Interviewer: The target is the mRNA interferase RelE/StbE from Chromatiaceae: MAHYQLKLHKDAAKFLRSLPARMRDRVRDKLDMLMDNPHDMQRLDVKPMVGENGLWRLRVGSIRLIYEVQEHYLVIYVVTAGNRGDVYKKRG

The starting minibinder is: QDFLDHISPNSFMGQMFKKFSHISKRAIITFVSALDFEDDESIEERIEIIRNAVETVEKKFGVSRSDAESMLRFIAEKSPSLREVIEKFLQ

Modelled complex:
Amino acid sequence: MAHYQLKLHKDAAKFLRSLPARMRDRVRDKLDMLMDNPHDMQRLDVKPMVGENGLWRLRVGSIRLIYEVQEHYLVIYVVTAGNRGDVYKKRG
Amino acid sequence: QDFLDHISPNSFMGQMFKKFSHISKRAIITFVSALDFEDDESIEERIEIIRNAVETVEKKFGVSRSDAESMLRFIAEKSPSLREVIEKFLQ
């Protein structure tokens, strides 16, 4: 029963908390699937971005979650979450 | 504690933070996160995405062009699939 643990950057967690409830529930469901298999290209819209063991992207509608899998520790680090293009916006 | 304090130094993000310790972690995250390509995007469209990512970190975080290009070279080293588009951008 090997599950990955999910850890989120504070800004990613803040973005996800700001979503409407319906979208937040949808993202939670996809993250549950991700924790079972972080590279499940059959059930999830995931693909590699950078590096062979580097960054991946999960897409849920217009939302992107960018994550890195620490296979040795069974941890998924969500580095950022947002809409595509929003990564260019000022944060404060 | 902070998510960033617990990233393995051997991971891609850990290696980025270590190699570019003079660049803020937020700038590095912003830069790598912008390299999100769709399968149907042409090489020219992907070059434009890279250009926008570079300009963003230059403008918003004061990252030098030289440092942005160094980050791209490191990314190309670690990502054979991105090597061609990065090399074309750097030409």

Designer: Every structure and outcome here is a computational prediction, and none comes from an assay.

Interviewer: The first trial edits the binder with S to A at position 11 and K to A at position 60. S11 hydrogen-bonds to target E68, and K60 grazes target K89 and K90. Upgrade or downgrade?

Designer: A large predicted downgrade. A60 rests against target K90, but A11 hardly reaches target E68. Losing the serine hydroxyl may explain it.

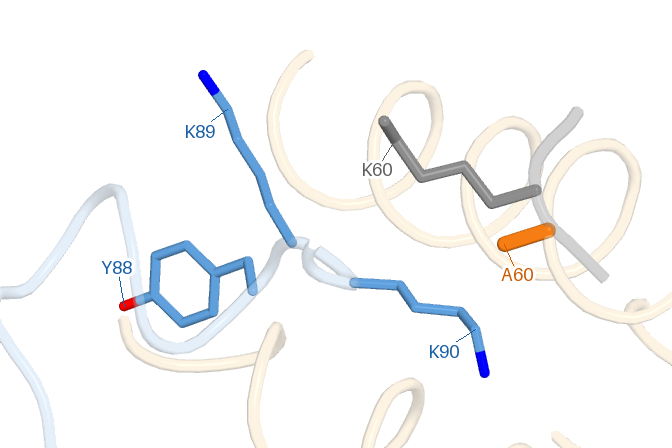
K to A at position 60, old side chain gray and new orange, with target Y88, K89 and K90 in blue. The close-ups each come from a single predicted structure, whose polar contacts are dashed; only those that persist from model to model count as bonds in the text.

Interviewer: Take H to N at position 6 and R to K at position 46. H6 makes a backbone hydrogen bond to target Y77, while R46 has no lasting target contact. Worse or better?

Designer: Neither; predicted binding is about unchanged, and the start remains the baseline. N6 keeps the bond, presumably because it needs only backbone, and K46 stays off the target.

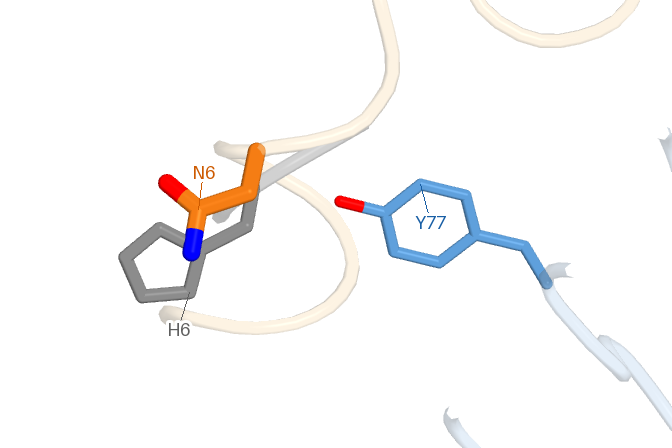
H to N at position 6, with target Y77.

Interviewer: How do F to D at position 12 and I to V at position 75 affect the bound state? Both old residues touch target V50, and F12 also meets target G54, L55 and E68.

Designer: It is destabilised in the prediction. The binder shifts, D12 touches target V50 and hydrogen-bonds to target E52's backbone, and binder V75 loses contact. This hydrophobic patch probably suits neither added charge nor reduced bulk.

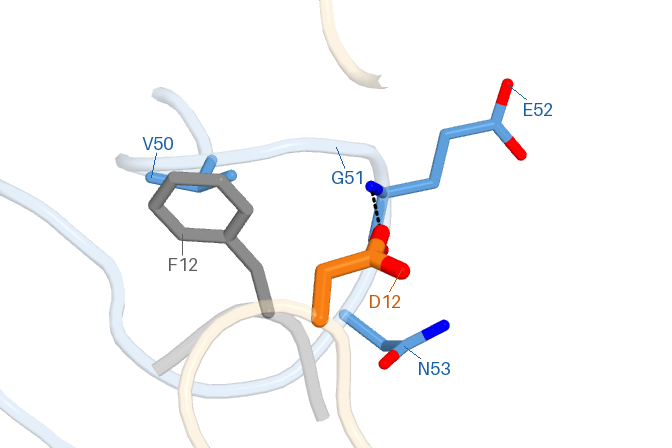
F to D at position 12, the old binder overlaid on the new pose, with target V50 through N53.

Interviewer: Sort A to P at position 53 with S to V at position 79: stronger, weaker or no change? A53 is off the interface, and S79 hydrogen-bonds to target G51's backbone.

Designer: A much weaker predicted binder. The pose moves, and the valine, lacking a hydroxyl, lies against target V50 instead. Proline may also distort the binder's third helix.

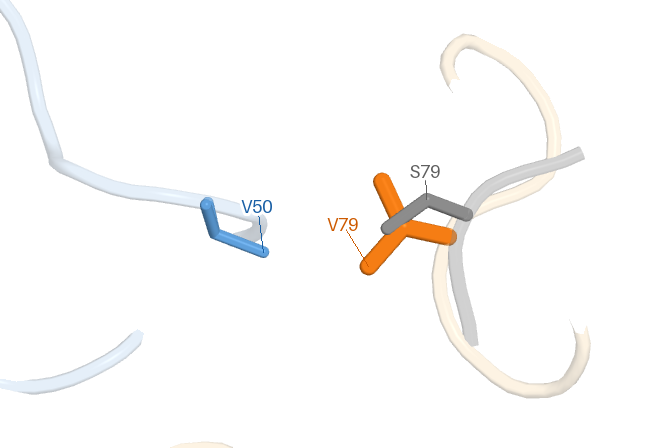
S to V at position 79, the old binder overlaid on the new pose, with target V50.

Interviewer: Is L to F at position 4 with R to V at position 26 an upgrade or a downgrade? L4 touches target H9, and R26 forms a salt bridge with target D11 near the target's like-charged K10.

Designer: A computed downgrade. F4 still touches target H9, but V26 disengages, and backbone bonds from binder F12 and M13 to target E68 disappear. The missing salt bridge plausibly contributes.

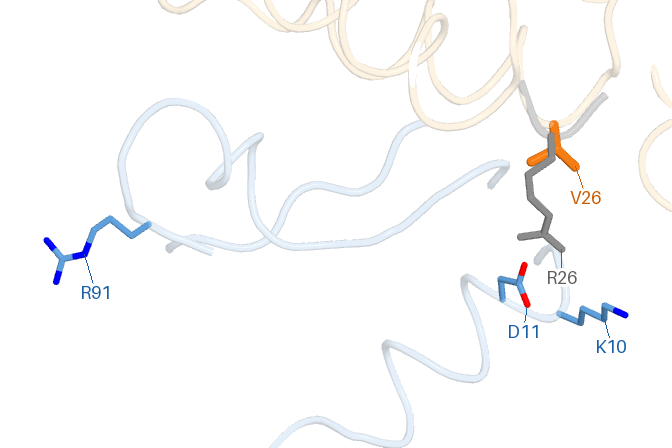
R to V at position 26, with target K10, D11 and R91.

Interviewer: Is binding worse or better with I to V at position 29 and I to L at position 75? These isoleucines sit against target V79 and V50, respectively.

Designer: Predicted to be worse. Both contacts survive, but binder F12 leaves target L55, and binder E38 loses its salt bridge to target R57. Small shape changes may spread across the interface.

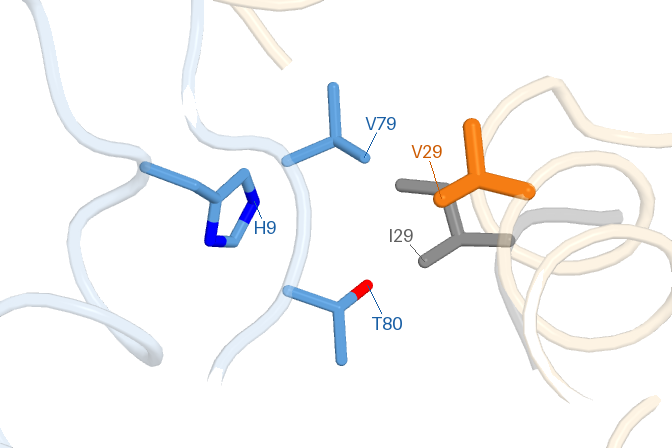
I to V at position 29, with target H9, V79 and T80.

Interviewer: What do S to E at position 8 and N to D at position 52 do to the bound state? S8, in a loop, skims target Q70 and Y73, and N52 leans on target Y88.

Designer: The modelled complex is stabilised, and both edits enter the baseline. E8 nestles against target Q70, H72 and Y73, bonding through its backbone to Q70 and through its side chain to the backbone of target E71 and H72. D52 only brushes target K89, so glutamate's reach is a plausible cause, though neither edit is tested alone.

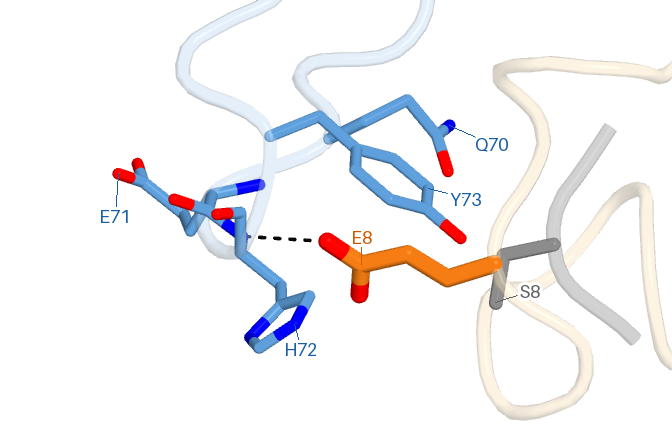
S to E at position 8, with target Q70 through Y73.

Interviewer: Which bin takes F to Q at position 3 with D to E at position 39: stronger, weaker or unchanged? F3 touches target H9, and D39 pairs with the charge of target K47.

Designer: A stronger predicted binder, so both edits carry forward. E39 gives up the salt bridge, but Q3 makes a backbone hydrogen bond to target Y77, which binder L4 now touches too. Better seating along that target strand may outweigh the loss.

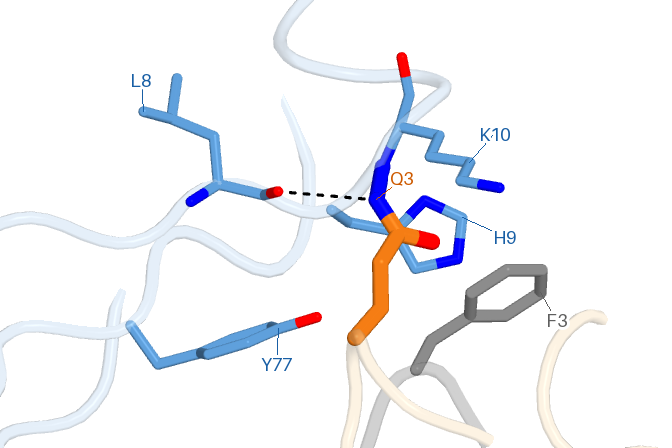
F to Q at position 3, with target L8, H9, K10 and Y77.

Interviewer: Next are R to Q at position 26 and E to M at position 39. R26 pairs with target D11, and E39 has no regular target partner. Upgrade or downgrade?

Designer: A steep predicted downgrade. Neither new residue holds on to the target. As with valine, removing the positive charge at position 26 probably costs something.

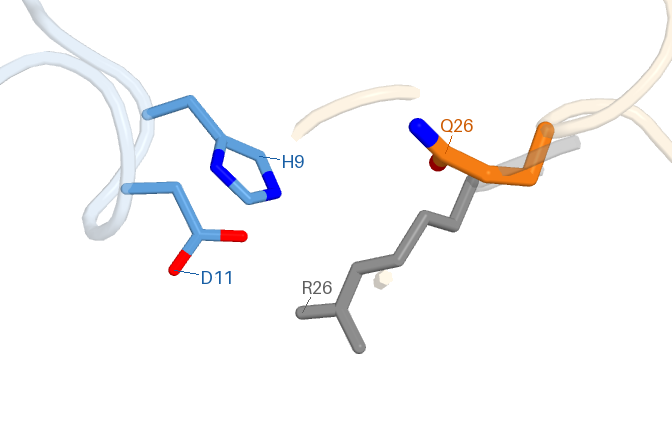
R to Q at position 26, with target H9 and D11.

Interviewer: Consider E to W at position 48 and I to W at position 75. E48 is clear of the target, while I75 meets target V50. Worse or better?

Designer: Far worse in the prediction. No reliable bound arrangement emerges, so contacts cannot explain it. Tryptophan may be too bulky beside target V50.

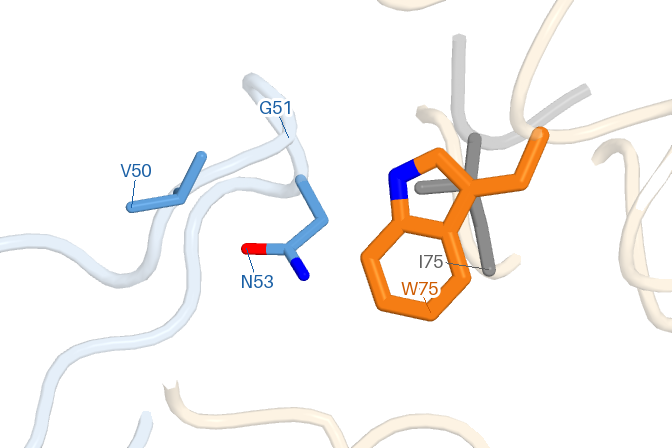
I to W at position 75, with target V50, G51 and N53.

Interviewer: How does the bound state respond to E to Q at position 8 and E to D at position 48? Only E8 engages the target, along Q70 through Y73.

Designer: It is predicted to be greatly destabilised. Q8 still touches target Q70 and Y73, but its hydrogen bonds are gone. A neutral amide probably suits those backbone NH groups less than a carboxylate does.

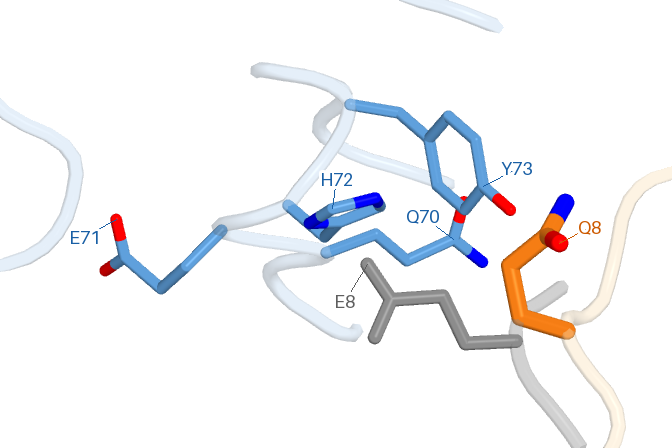
E to Q at position 8, with target Q70 through Y73.

Interviewer: Sort S to G at position 33 with E to Y at position 48. S33 rests on target T80, and E48 has no target partner. Stronger, weaker or unchanged?

Designer: Much weaker, as computed. G33 merely grazes target M49 and I66, Y48 reaches target V87, and the binder shifts, its E8 leaving target Q70. Glycine may loosen the second helix, or tyrosine may pull the binder askew.

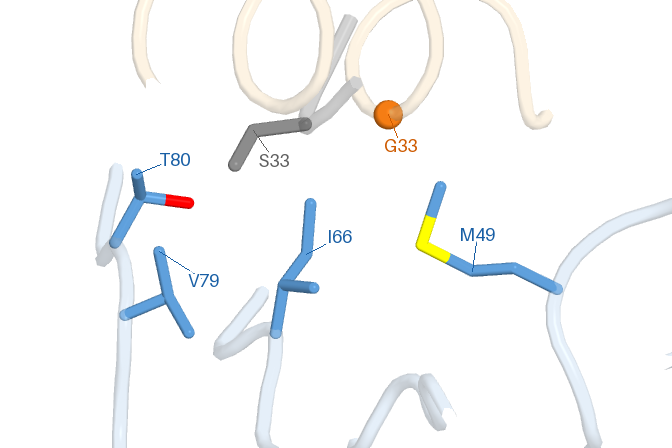
S to G at position 33, with target M49, I66, V79 and T80.

Interviewer: Is E to D at position 8 with T to V at position 56 an upgrade or a downgrade? E8 holds target Q70 through Y73, and T56 touches target Y88.

Designer: A predicted downgrade. V56 keeps its contact. D8 retains the backbone bond to target Q70 but loses those to target E71 and H72, suggesting that length matters as well as charge.

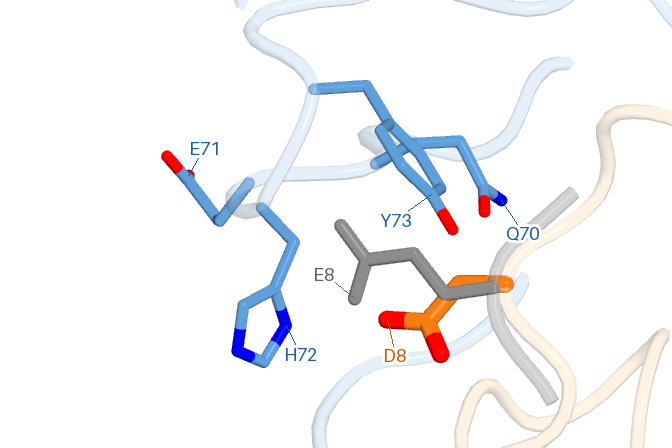
E to D at position 8, with target Q70 through Y73.

Interviewer: Take K to M at position 78 and S to N at position 79. The old residues hydrogen-bond to the backbone of target E52 and G51, respectively. Worse or better?

Designer: Predicted binding is far worse, with the binder's placement too uncertain to read contacts. Since valine also accompanies a drop, position 79 may need serine's compact hydroxyl.

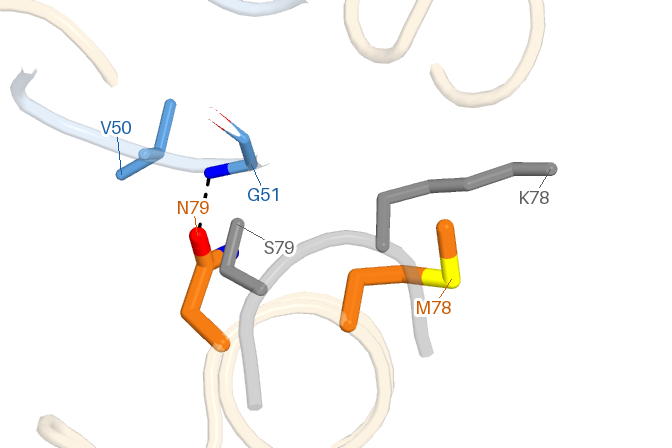
S to N at position 79 and K to M at position 78, with target V50 and G51.

Interviewer: What is the impact of T to D at position 56 and I to M at position 75? T56 lies against target Y88, and I75 against target V50.

Designer: The modelled bound state is strongly destabilised. D56 loses contact, and M75 scarcely meets target V50. The tyrosine probably prefers threonine or valine to a charged neighbour, and flexible methionine may fit less snugly than isoleucine.

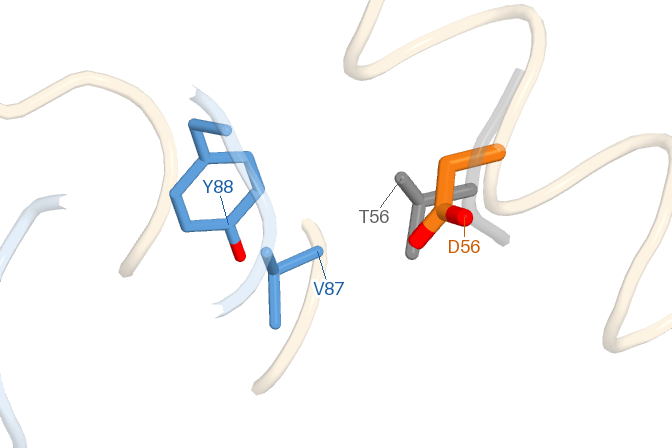
T to D at position 56, with target V87 and Y88.

Interviewer: Where do F to I at position 12 and I to R at position 49 fall: stronger, weaker or unchanged? F12 covers target V50 and L55, its backbone bonding to target E68, while I49 brushes target R84.

Designer: A far weaker predicted binder. In a shifted pose, I12 keeps target V50 but moves onto the target loop at G51, N53 and G54, and R49 skims target Y88. Aspartate at 12 also comes with a shift, so the aromatic ring may anchor the binder.

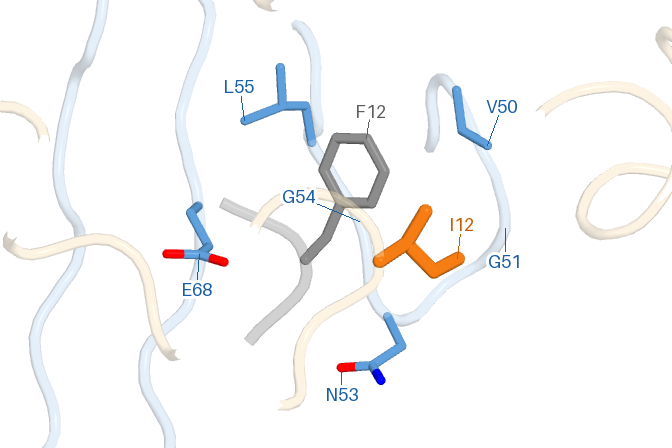
F to I at position 12, with target V50, G51, N53, G54, L55 and E68.

Interviewer: And L to Q at position 4 with I to Y at position 7? Both old side chains press against target Y77. Upgrade or downgrade?

Designer: A large computed downgrade. Q4 disengages, Y7 touches target Y77 and V79, and binder E8 loses its backbone bond to target Q70. Added polarity and bulk may unseat this loop.

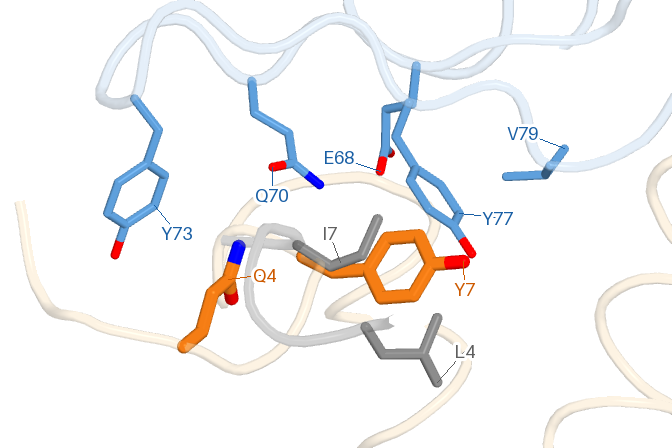
I to Y at position 7 and L to Q at position 4, with target E68, Q70, Y73, Y77 and V79.

Interviewer: Which design comes out best overall?

Designer: The best predicted binder carries F to Q at position 3, S to E at position 8, D to E at position 39 and N to D at position 52: QDQLDHIEPNSFMGQMFKKFSHISKRAIITFVSALDFEEDESIEERIEIIRDAVETVEKKFGVSRSDAESMLRFIAEKSPSLREVIEKFLQ

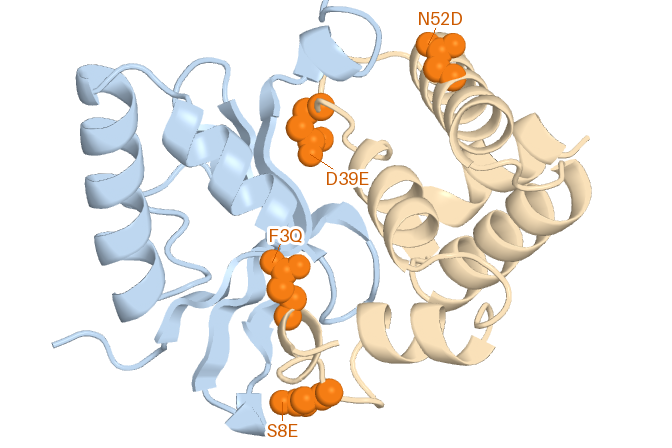
The whole final complex, target pale blue and binder pale orange, with side chains that differ from the start as orange spheres.

Interviewer: What does this target want from a binder?

Designer: The edits come in pairs, so single-position preferences are inferences. The predictions favor glutamate at binder position 8, reaching the backbone of target E71 and H72, and aliphatic L4 and I7 against target Y77, alongside a backbone bond from binder Q3. They favor aromatic F12 over target V50 and L55, with binder I75 also on V50.

Elsewhere they favor a positive charge at binder position 26 for target D11, serine at 79 for target G51, and an uncharged side chain at 56 beside target Y88. The binder's acidic D36, E38 and E41 pair with the target's arginine patch of R59, R64 and R84, though no trial edits them.

The predictions disfavor shortening or neutralising binder E8, removing the ring at 12, reshaping the isoleucine at 75 and, more tentatively, putting proline or glycine into the helices.